Computed binding of a nanobody to a MarR-family transcriptional regulator, one mutation at a time

The target is a bacterial DNA-binding transcriptional regulator of the MarR family.

Target sequence: MHYKDCIMFQMAKAYQRVHAEFKSGAAELGLTPIQCLVLQAVFEEPGLSSGEIGQRLHIDSATLSGILERLIERGWVVKNTSAKDRRVLEIHPTEQAMEQKTALDGMVESLNEKVLASFRVEEKMLLRRMLEDLAQ

Starting nanobody, numbered sequentially along the chain: QVQLVESGGGLVRPGGSLRLSCAASGSLSGVIYLGWYRQAPGKQRELVARIFSVGRTDYADSVKGRFTISRDNAKNAVYLQMNSLKPEDTAVYYCNAFYATSTSTDYWGQGTQVTVSS

In silico complex, binder last:
């Protein structure tokens, strides 16, 4: 097998291209690509604990803790004692973050369209299913 | 700034129903969730129900299946439908609006008494 036919090499190249596009787009909001992903999860489900966010995004607790700390420092999210259980800290988006939600969601959608532009609809659906299966 | 005014409290027999209303004056722009808390004598204030701006709802375990929170954006109001009321639901009920700022800000109404008694 030629090394360029190895799925590991092919995925690495595809990732490098996709990540570069997202890095460029996220920078316009002062964010990294992973910060945008975490923020989208927080917008979708406000009030989750950091553990619940980590499970949703498949991010280990140490990595997620650093991401959240940076988002808190920059005023994107806050940690509050849970209204349901005082031993649990909930993650909420700030008013500042809510004001940027439409811009962030629009940027992510536009970048998805851009990086997938050469595919037909059925190819996009198949690709997403195959990636989902591989990530299991 | 937002001001919250509750109504609909009162005396009801066990098994009965009440509907609490909360009218908001001022802007709800930026609100994270609206909710209802209650405080019985000698107890801490506890969450009863909340509705997030994205539509998700949370309920205290003790009221799940009996209480329903809803929001009417046109009237700038939030409601708590309370069915199958029990004596342990007796409390002062407070409307709440939560904003996540660097200091986190809660706005509270004055409270409305709900008494469930024979």

Every structure and every binding outcome described here comes from a model, and none has been measured.

The first variant carries R56K, in CDR2 of the binder, and predicted binding is stronger than for the starting design. The start has no dependable modelled placement on the target, so what R56 does there cannot be said. In the variant, K56 forms an H-bond to the backbone of target P46, in a loop. Both side chains are long and positively charged, so charge alone does not explain the gain, and without a starting pose the contacts cannot settle it. This variant becomes the parent.

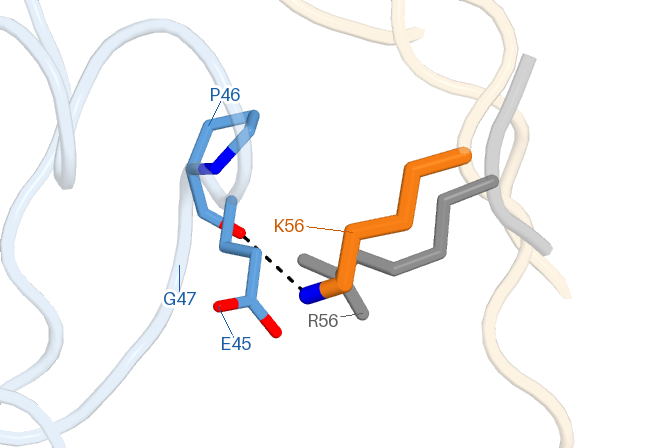
Close-up of R56K, with the old side chain in gray, the new one in orange and target residues E45, P46 and G47 in blue. Dashes in these pictures mark polar contacts in a single prediction; a bond that most other predictions lack is treated as absent in the text.

Next comes S53Y, also in CDR2, and again predicted affinity rises. In the parent, S53 makes only slight contact with M98, on a target helix. Y53 reaches much further: its side chain forms an H-bond to the backbone of F43 and packs against P46, P93 and M98. Around it, binder I32 now packs on target H92 and P93, and binder L47 on target K84, while Y33 gives up its packing on H92 and K56 loses its H-bond to the P46 backbone. A likely reason for the net gain is that a large aromatic side chain with a hydroxyl can both cover this mostly nonpolar patch and satisfy a polar backbone group. The S53Y variant is the new parent.

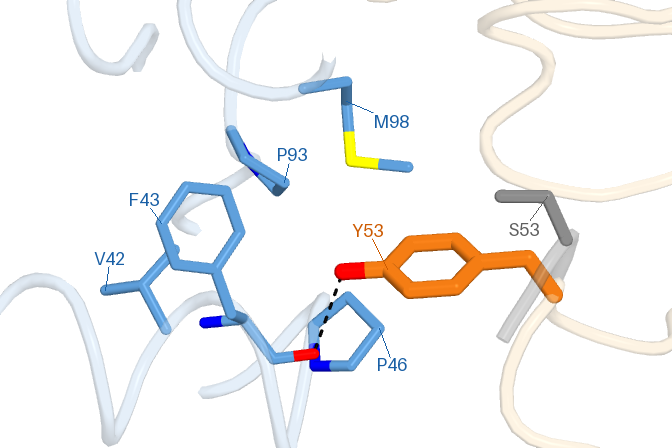
Close-up of S53Y, with target residues V42, F43, P46, P93 and M98 drawn.

S104N changes a residue in CDR3, and the calculation sees essentially no difference from the parent. S104 forms an H-bond to N80, on a target strand. N104 keeps that H-bond and adds some packing against the same residue. Both side chains are small and polar, which probably explains why they are interchangeable here. The parent stays as it was.

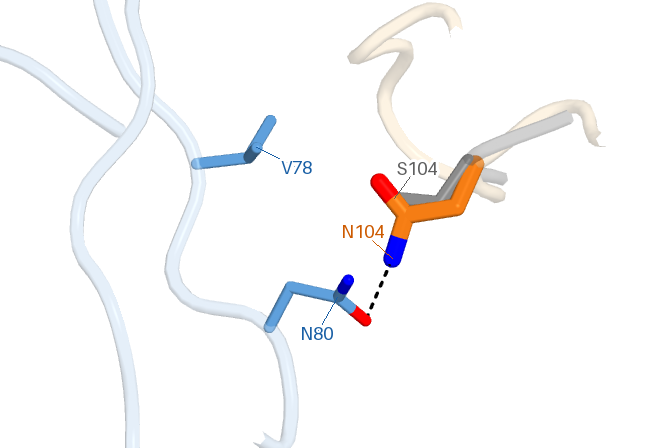
Close-up of S104N, with target residues V78 and N80 drawn.

Y53F returns to CDR2 and removes only a hydroxyl group from the parent's tyrosine. It is expected to hurt, and by a large margin. F53 still packs on M98, but the H-bond to the F43 backbone is gone, along with the packing on P46 and P93. Elsewhere, Y33 regains its packing on H92 and K56 its H-bond to the P46 backbone, while L47 no longer packs on K84. The binder's K64 also moves away from K84, which should if anything relieve a like-charge repulsion. These gains evidently do not compensate in the model. Since phenylalanine keeps the aromatic ring, the hydroxyl appears to matter a great deal. The parent is retained.

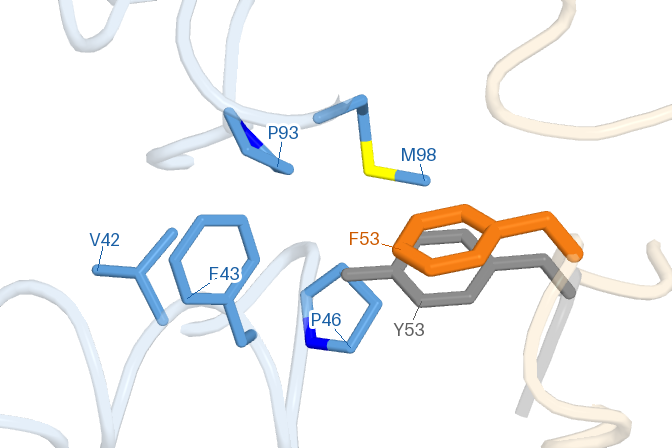
Close-up of Y53F, with target residues V42, F43, P46, P93 and M98 drawn.

With Y53I, the same position receives a branched aliphatic side chain, and there is a large predicted loss. I53 has little more than a glancing contact with M98; the H-bond to the F43 backbone and the packing on P46 and P93 all disappear. Y33 and K56 again recover their contacts with H92 and the P46 backbone, but L47 loses K84 and F52 loses its packing on G47. Isoleucine is hydrophobic, yet it is smaller than tyrosine and cannot form a side-chain H-bond, so it probably fails on both counts. The parent does not change.

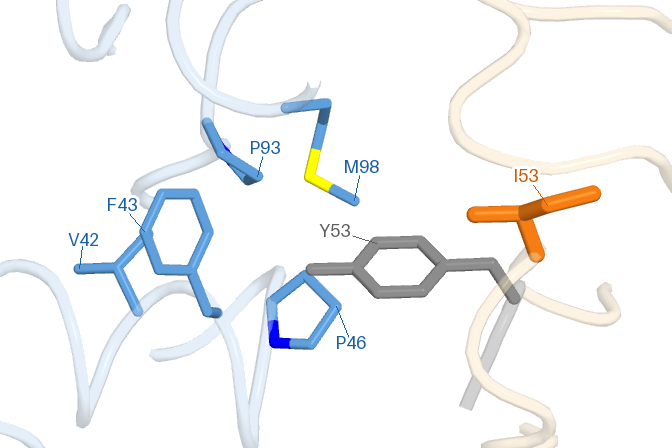
Close-up of Y53I, with target residues V42, F43, P46, P93 and M98 drawn.

R50L replaces a charged CDR2 residue with a hydrophobic one, and it is strongly disfavored by the calculation. In the parent, R50 forms a salt bridge with E90, on a target strand. With L50 the model no longer places the binder dependably, so no new contacts can be read. The likeliest reason is the lost charge: leucine cannot pair with a glutamate. The design goes on with R50.

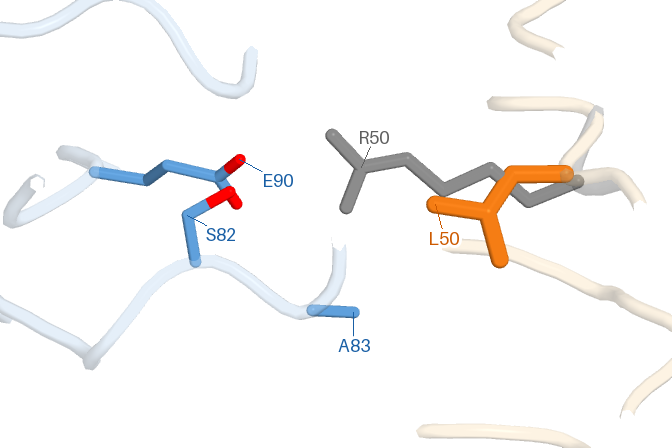
Close-up of R50L, with the variant laid onto the earlier design's pose and target residues S82, A83 and E90 drawn.

In S104R, the CDR3 serine facing N80 becomes a long, positively charged side chain. Predicted affinity is about level with the parent's. The H-bond to N80 is lost, and R104 only brushes against N80 and T81. That a lost H-bond costs nothing noticeable suggests that this one contributes little in the model. The parent is kept.

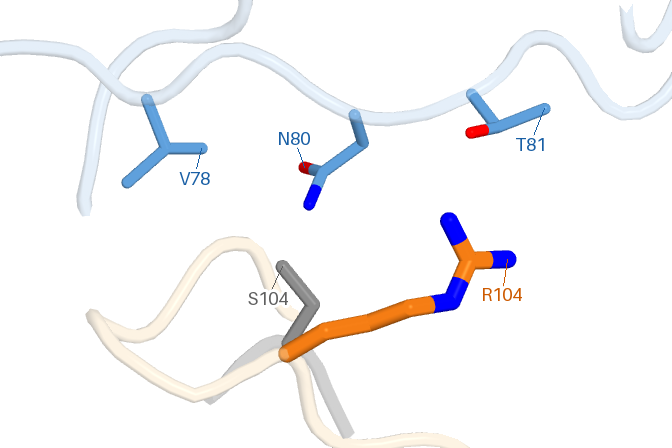
Close-up of S104R, with target residues V78, N80 and T81 drawn.

A100K puts a long, charged side chain at a CDR3 position held by alanine, and predicted binding is far weaker. A100 sits close to a run of target residues, V78, H92, P93, T94 and E95, touching each only lightly. The variant has no dependable modelled placement, so its own contacts are unknown. A lysine might have been thought to suit the nearby E95, but its bulk, its charge or both seem poorly accommodated in so close a spot. The mutation is not carried forward.

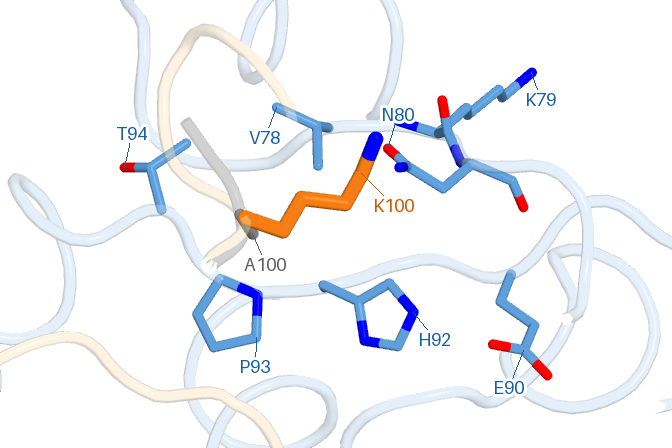
Close-up of A100K, with the variant laid onto the earlier design's pose and target residues V78, K79, N80, E90, H92, P93 and T94 drawn.

Y33F, in CDR1, takes away a single hydroxyl, and the predicted result is worse than the parent. Y33 has light contacts with A83 and H92; F33 keeps only the one with H92. The hydroxyl may help in some way, but the parent shows no H-bond from it to the target, and so small a change in contact does not really explain the loss. Y33 stays.

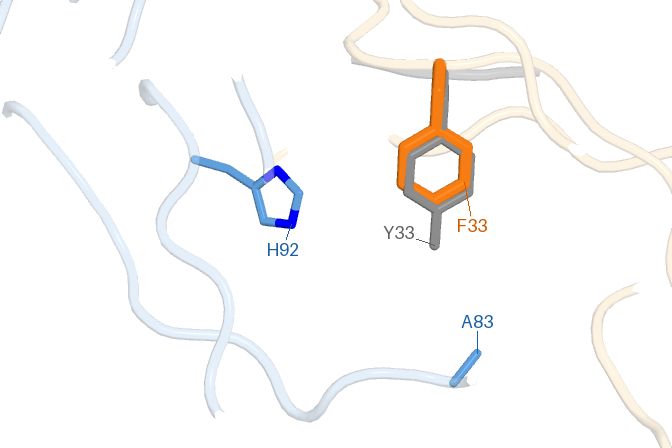
Close-up of Y33F, with target residues A83 and H92 drawn.

Y53R tests a long, positively charged side chain at position 53, and it is expected to hurt badly. R53 packs on M98 but makes neither the H-bond to the F43 backbone nor the contacts with P46 and P93. Some contacts appear elsewhere: Y33 on H92, K56 to the P46 backbone, and a salt bridge between binder D58 and target K84. Others vanish, namely I32 on H92, L47 on K84 and F52 on G47. Arginine can form H-bonds, so polarity alone is evidently not enough; a charged, non-aromatic chain seems a poor match for the proline and methionine surface. The parent keeps Y53.

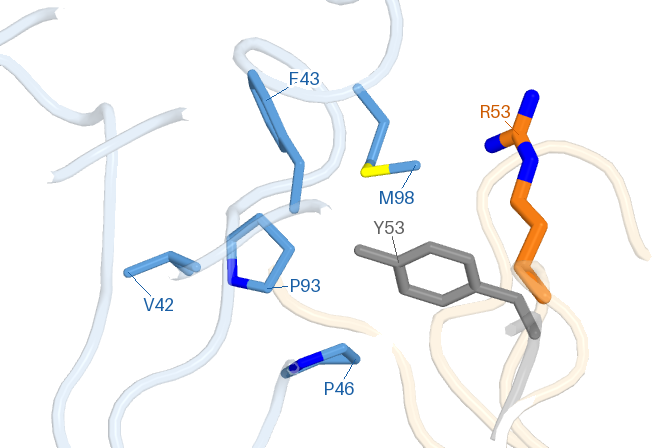
Close-up of Y53R, with target residues V42, F43, P46, P93 and M98 drawn.

S29R, in CDR1, swaps a small polar residue for a large charged one, and there is no real predicted change. S29 lightly touches E95, on a target helix, whereas R29 forms a salt bridge with E99 on the same helix. Opposite charges make that pairing sensible, yet it brings no visible benefit. One possibility is that the cost of drawing both charged groups out of water offsets it. The parent remains in place.

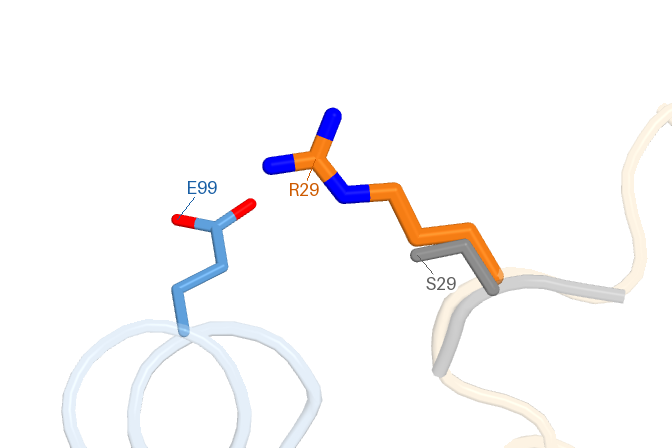
Close-up of S29R, with target residue E99 drawn.

G30T gives the neighboring CDR1 position a side chain, and this mutation is favored by the calculation. G30 has only a light contact with E95. T30 forms an H-bond to E95 and packs on both E95 and M98, while F52 loses its packing on H92. Threonine offers a hydroxyl and a methyl group, which plausibly suits a spot with an acidic residue beside a hydrophobic one. The G30T variant becomes the parent.

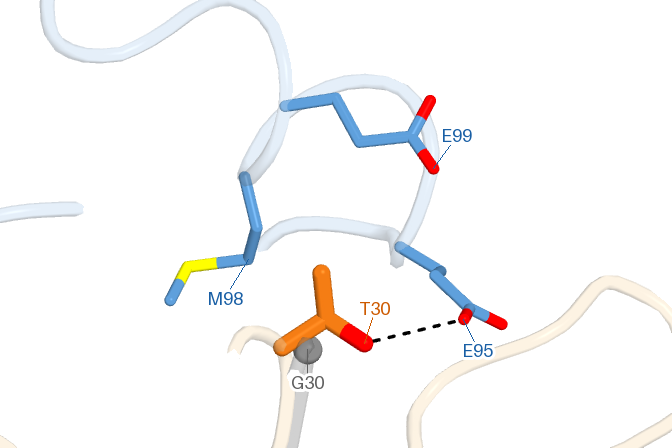
Close-up of G30T, with target residues E95, M98 and E99 drawn.

S104V makes the CDR3 position near N80 hydrophobic, and predicted affinity hardly moves. The H-bond to N80 is replaced by packing against the same residue. Together with the asparagine and arginine variants, this suggests that the position tolerates quite different chemistry. The parent is unchanged.

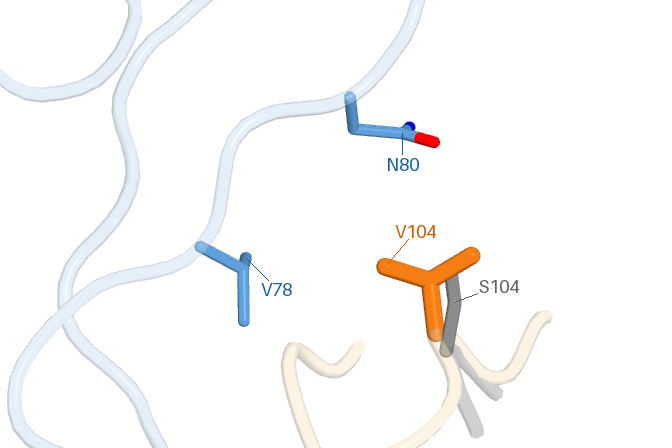
Close-up of S104V, with target residues V78 and N80 drawn.

I32Y, in CDR1, exchanges an aliphatic side chain for a larger aromatic one, and the model predicts a large loss. I32 packs on H92, P93 and M98. Y32 keeps H92 and P93, adds packing on P46 and forms an H-bond to the G47 backbone, but it no longer packs on M98. K56 regains its H-bond to the P46 backbone, while Y53 loses its own packing on P46. By a simple tally of contacts the variant looks no poorer, so the count does not explain the result; the larger ring may be crowding Y53. I32 is retained.

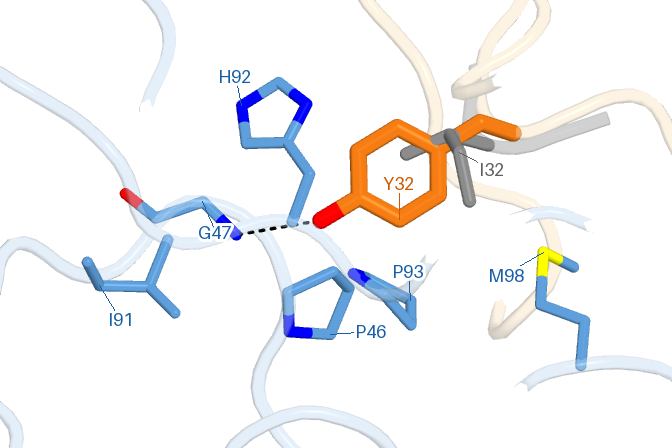
Close-up of I32Y, with target residues P46, G47, I91, H92, P93 and M98 drawn.

S29P places a rigid residue in CDR1 next to T30, and predicted binding is weaker. S29 has just a slight contact with M98, and P29 has no lasting contact with the target at all. The more telling changes lie elsewhere: T30 loses its H-bond to E95 and L47 its packing on K84, though F52 regains H92. Proline restricts the backbone, so it may be disturbing the loop that presents T30. The parent stands.

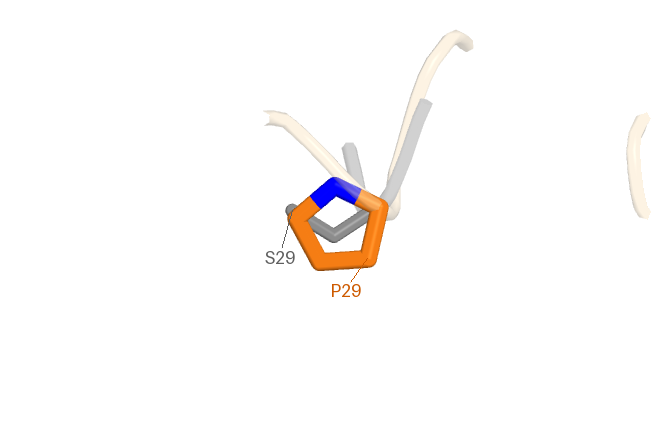
Close-up of S29P, with no target residue close enough to be drawn.

A100E puts a negative charge at the CDR3 alanine, and predicted binding is much weaker. In the current parent, A100 forms a backbone-to-backbone H-bond with E95. With E100, the model finds no dependable placement. Repulsion from E95 could contribute, but lysine, of opposite charge, fares just as badly here, so a large charged side chain of either sign seems to be the shared problem. A100 stays in the design.

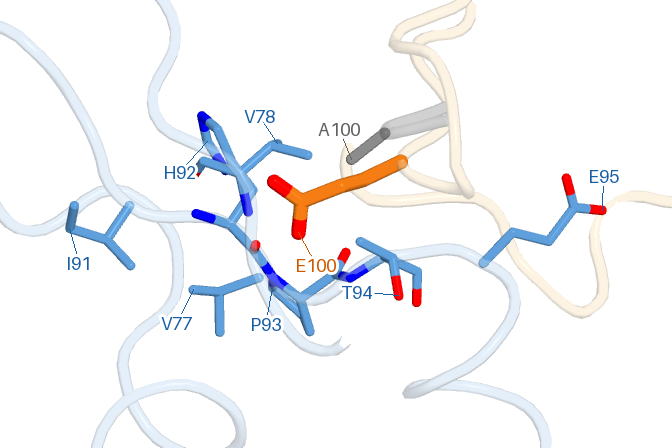
Close-up of A100E, with the variant laid onto the earlier design's pose and target residues V77, V78, I91, H92, P93, T94 and E95 drawn.

Y99I, beside that alanine in CDR3, trades an aromatic residue for a smaller aliphatic one, and a predicted gain follows. Y99 has no lasting contact with the target, while I99 packs on E95. The more compact hydrophobic side chain may simply fit better against this part of the helix, though one added contact is a modest basis for that reading. The variant replaces the parent.

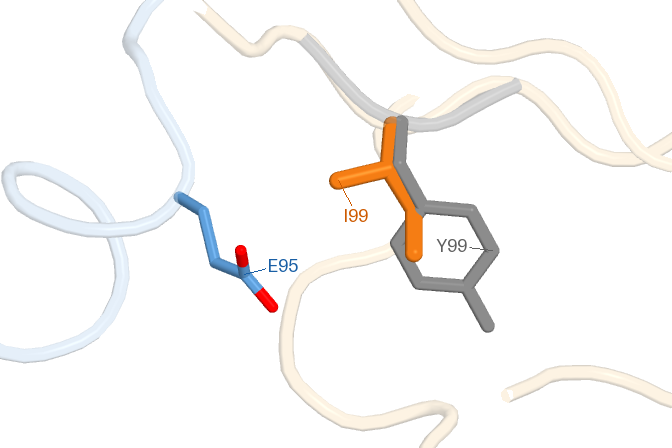
Close-up of Y99I, with target residue E95 drawn.

The Y99I variant is the overall best design. It carries R56K, S53Y, G30T and Y99I, and its predicted binding is far stronger than that of the starting nanobody.

Final nanobody: QVQLVESGGGLVRPGGSLRLSCAASGSLSTVIYLGWYRQAPGKQRELVARIFYVGKTDYADSVKGRFTISRDNAKNAVYLQMNSLKPEDTAVYYCNAFIATSTSTDYWGQGTQVTVSS

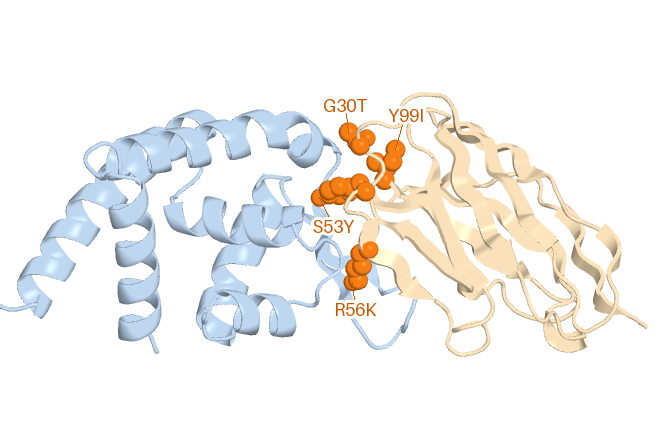
The whole final complex, with the target in pale blue, the binder in pale orange and the side chains that differ from the start shown as orange spheres.

What this target wants, according to the predictions, is a binder that covers the patch formed by P46, P93 and M98 while meeting the charged and polar groups around it. Position 53 carries much of that work and favors tyrosine: phenylalanine, isoleucine and arginine are all far worse, so ring and hydroxyl appear to be needed together. Position 32 favors isoleucine over the bulkier tyrosine. Position 50 favors arginine, whose positive charge pairs with E90; leucine is the only alternative tried.

Around E95, the predictions favor threonine at 30, isoleucine rather than tyrosine at 99, and a small residue at 100, where neither a positive nor a negative long side chain is tolerated. At 29, proline is best avoided, while arginine brings no gain despite its salt bridge. Position 33 favors tyrosine over phenylalanine, for reasons the contacts leave unclear. Position 104 is permissive, and its H-bond to N80 looks dispensable.

Lysine at 56 is favored over arginine, but its H-bond to the P46 backbone is absent once Y53 is in place, so that contact cannot be the whole story. In the final model, D58 also forms a salt bridge with K84, F52 and V54 pack on P46, and F98 packs on H92. None of these four residues is varied, so their importance remains an inference. The broader lesson is that adding contacts does not reliably improve predicted binding; what matters more is keeping Y53, R50 and the close approach at A100 undisturbed.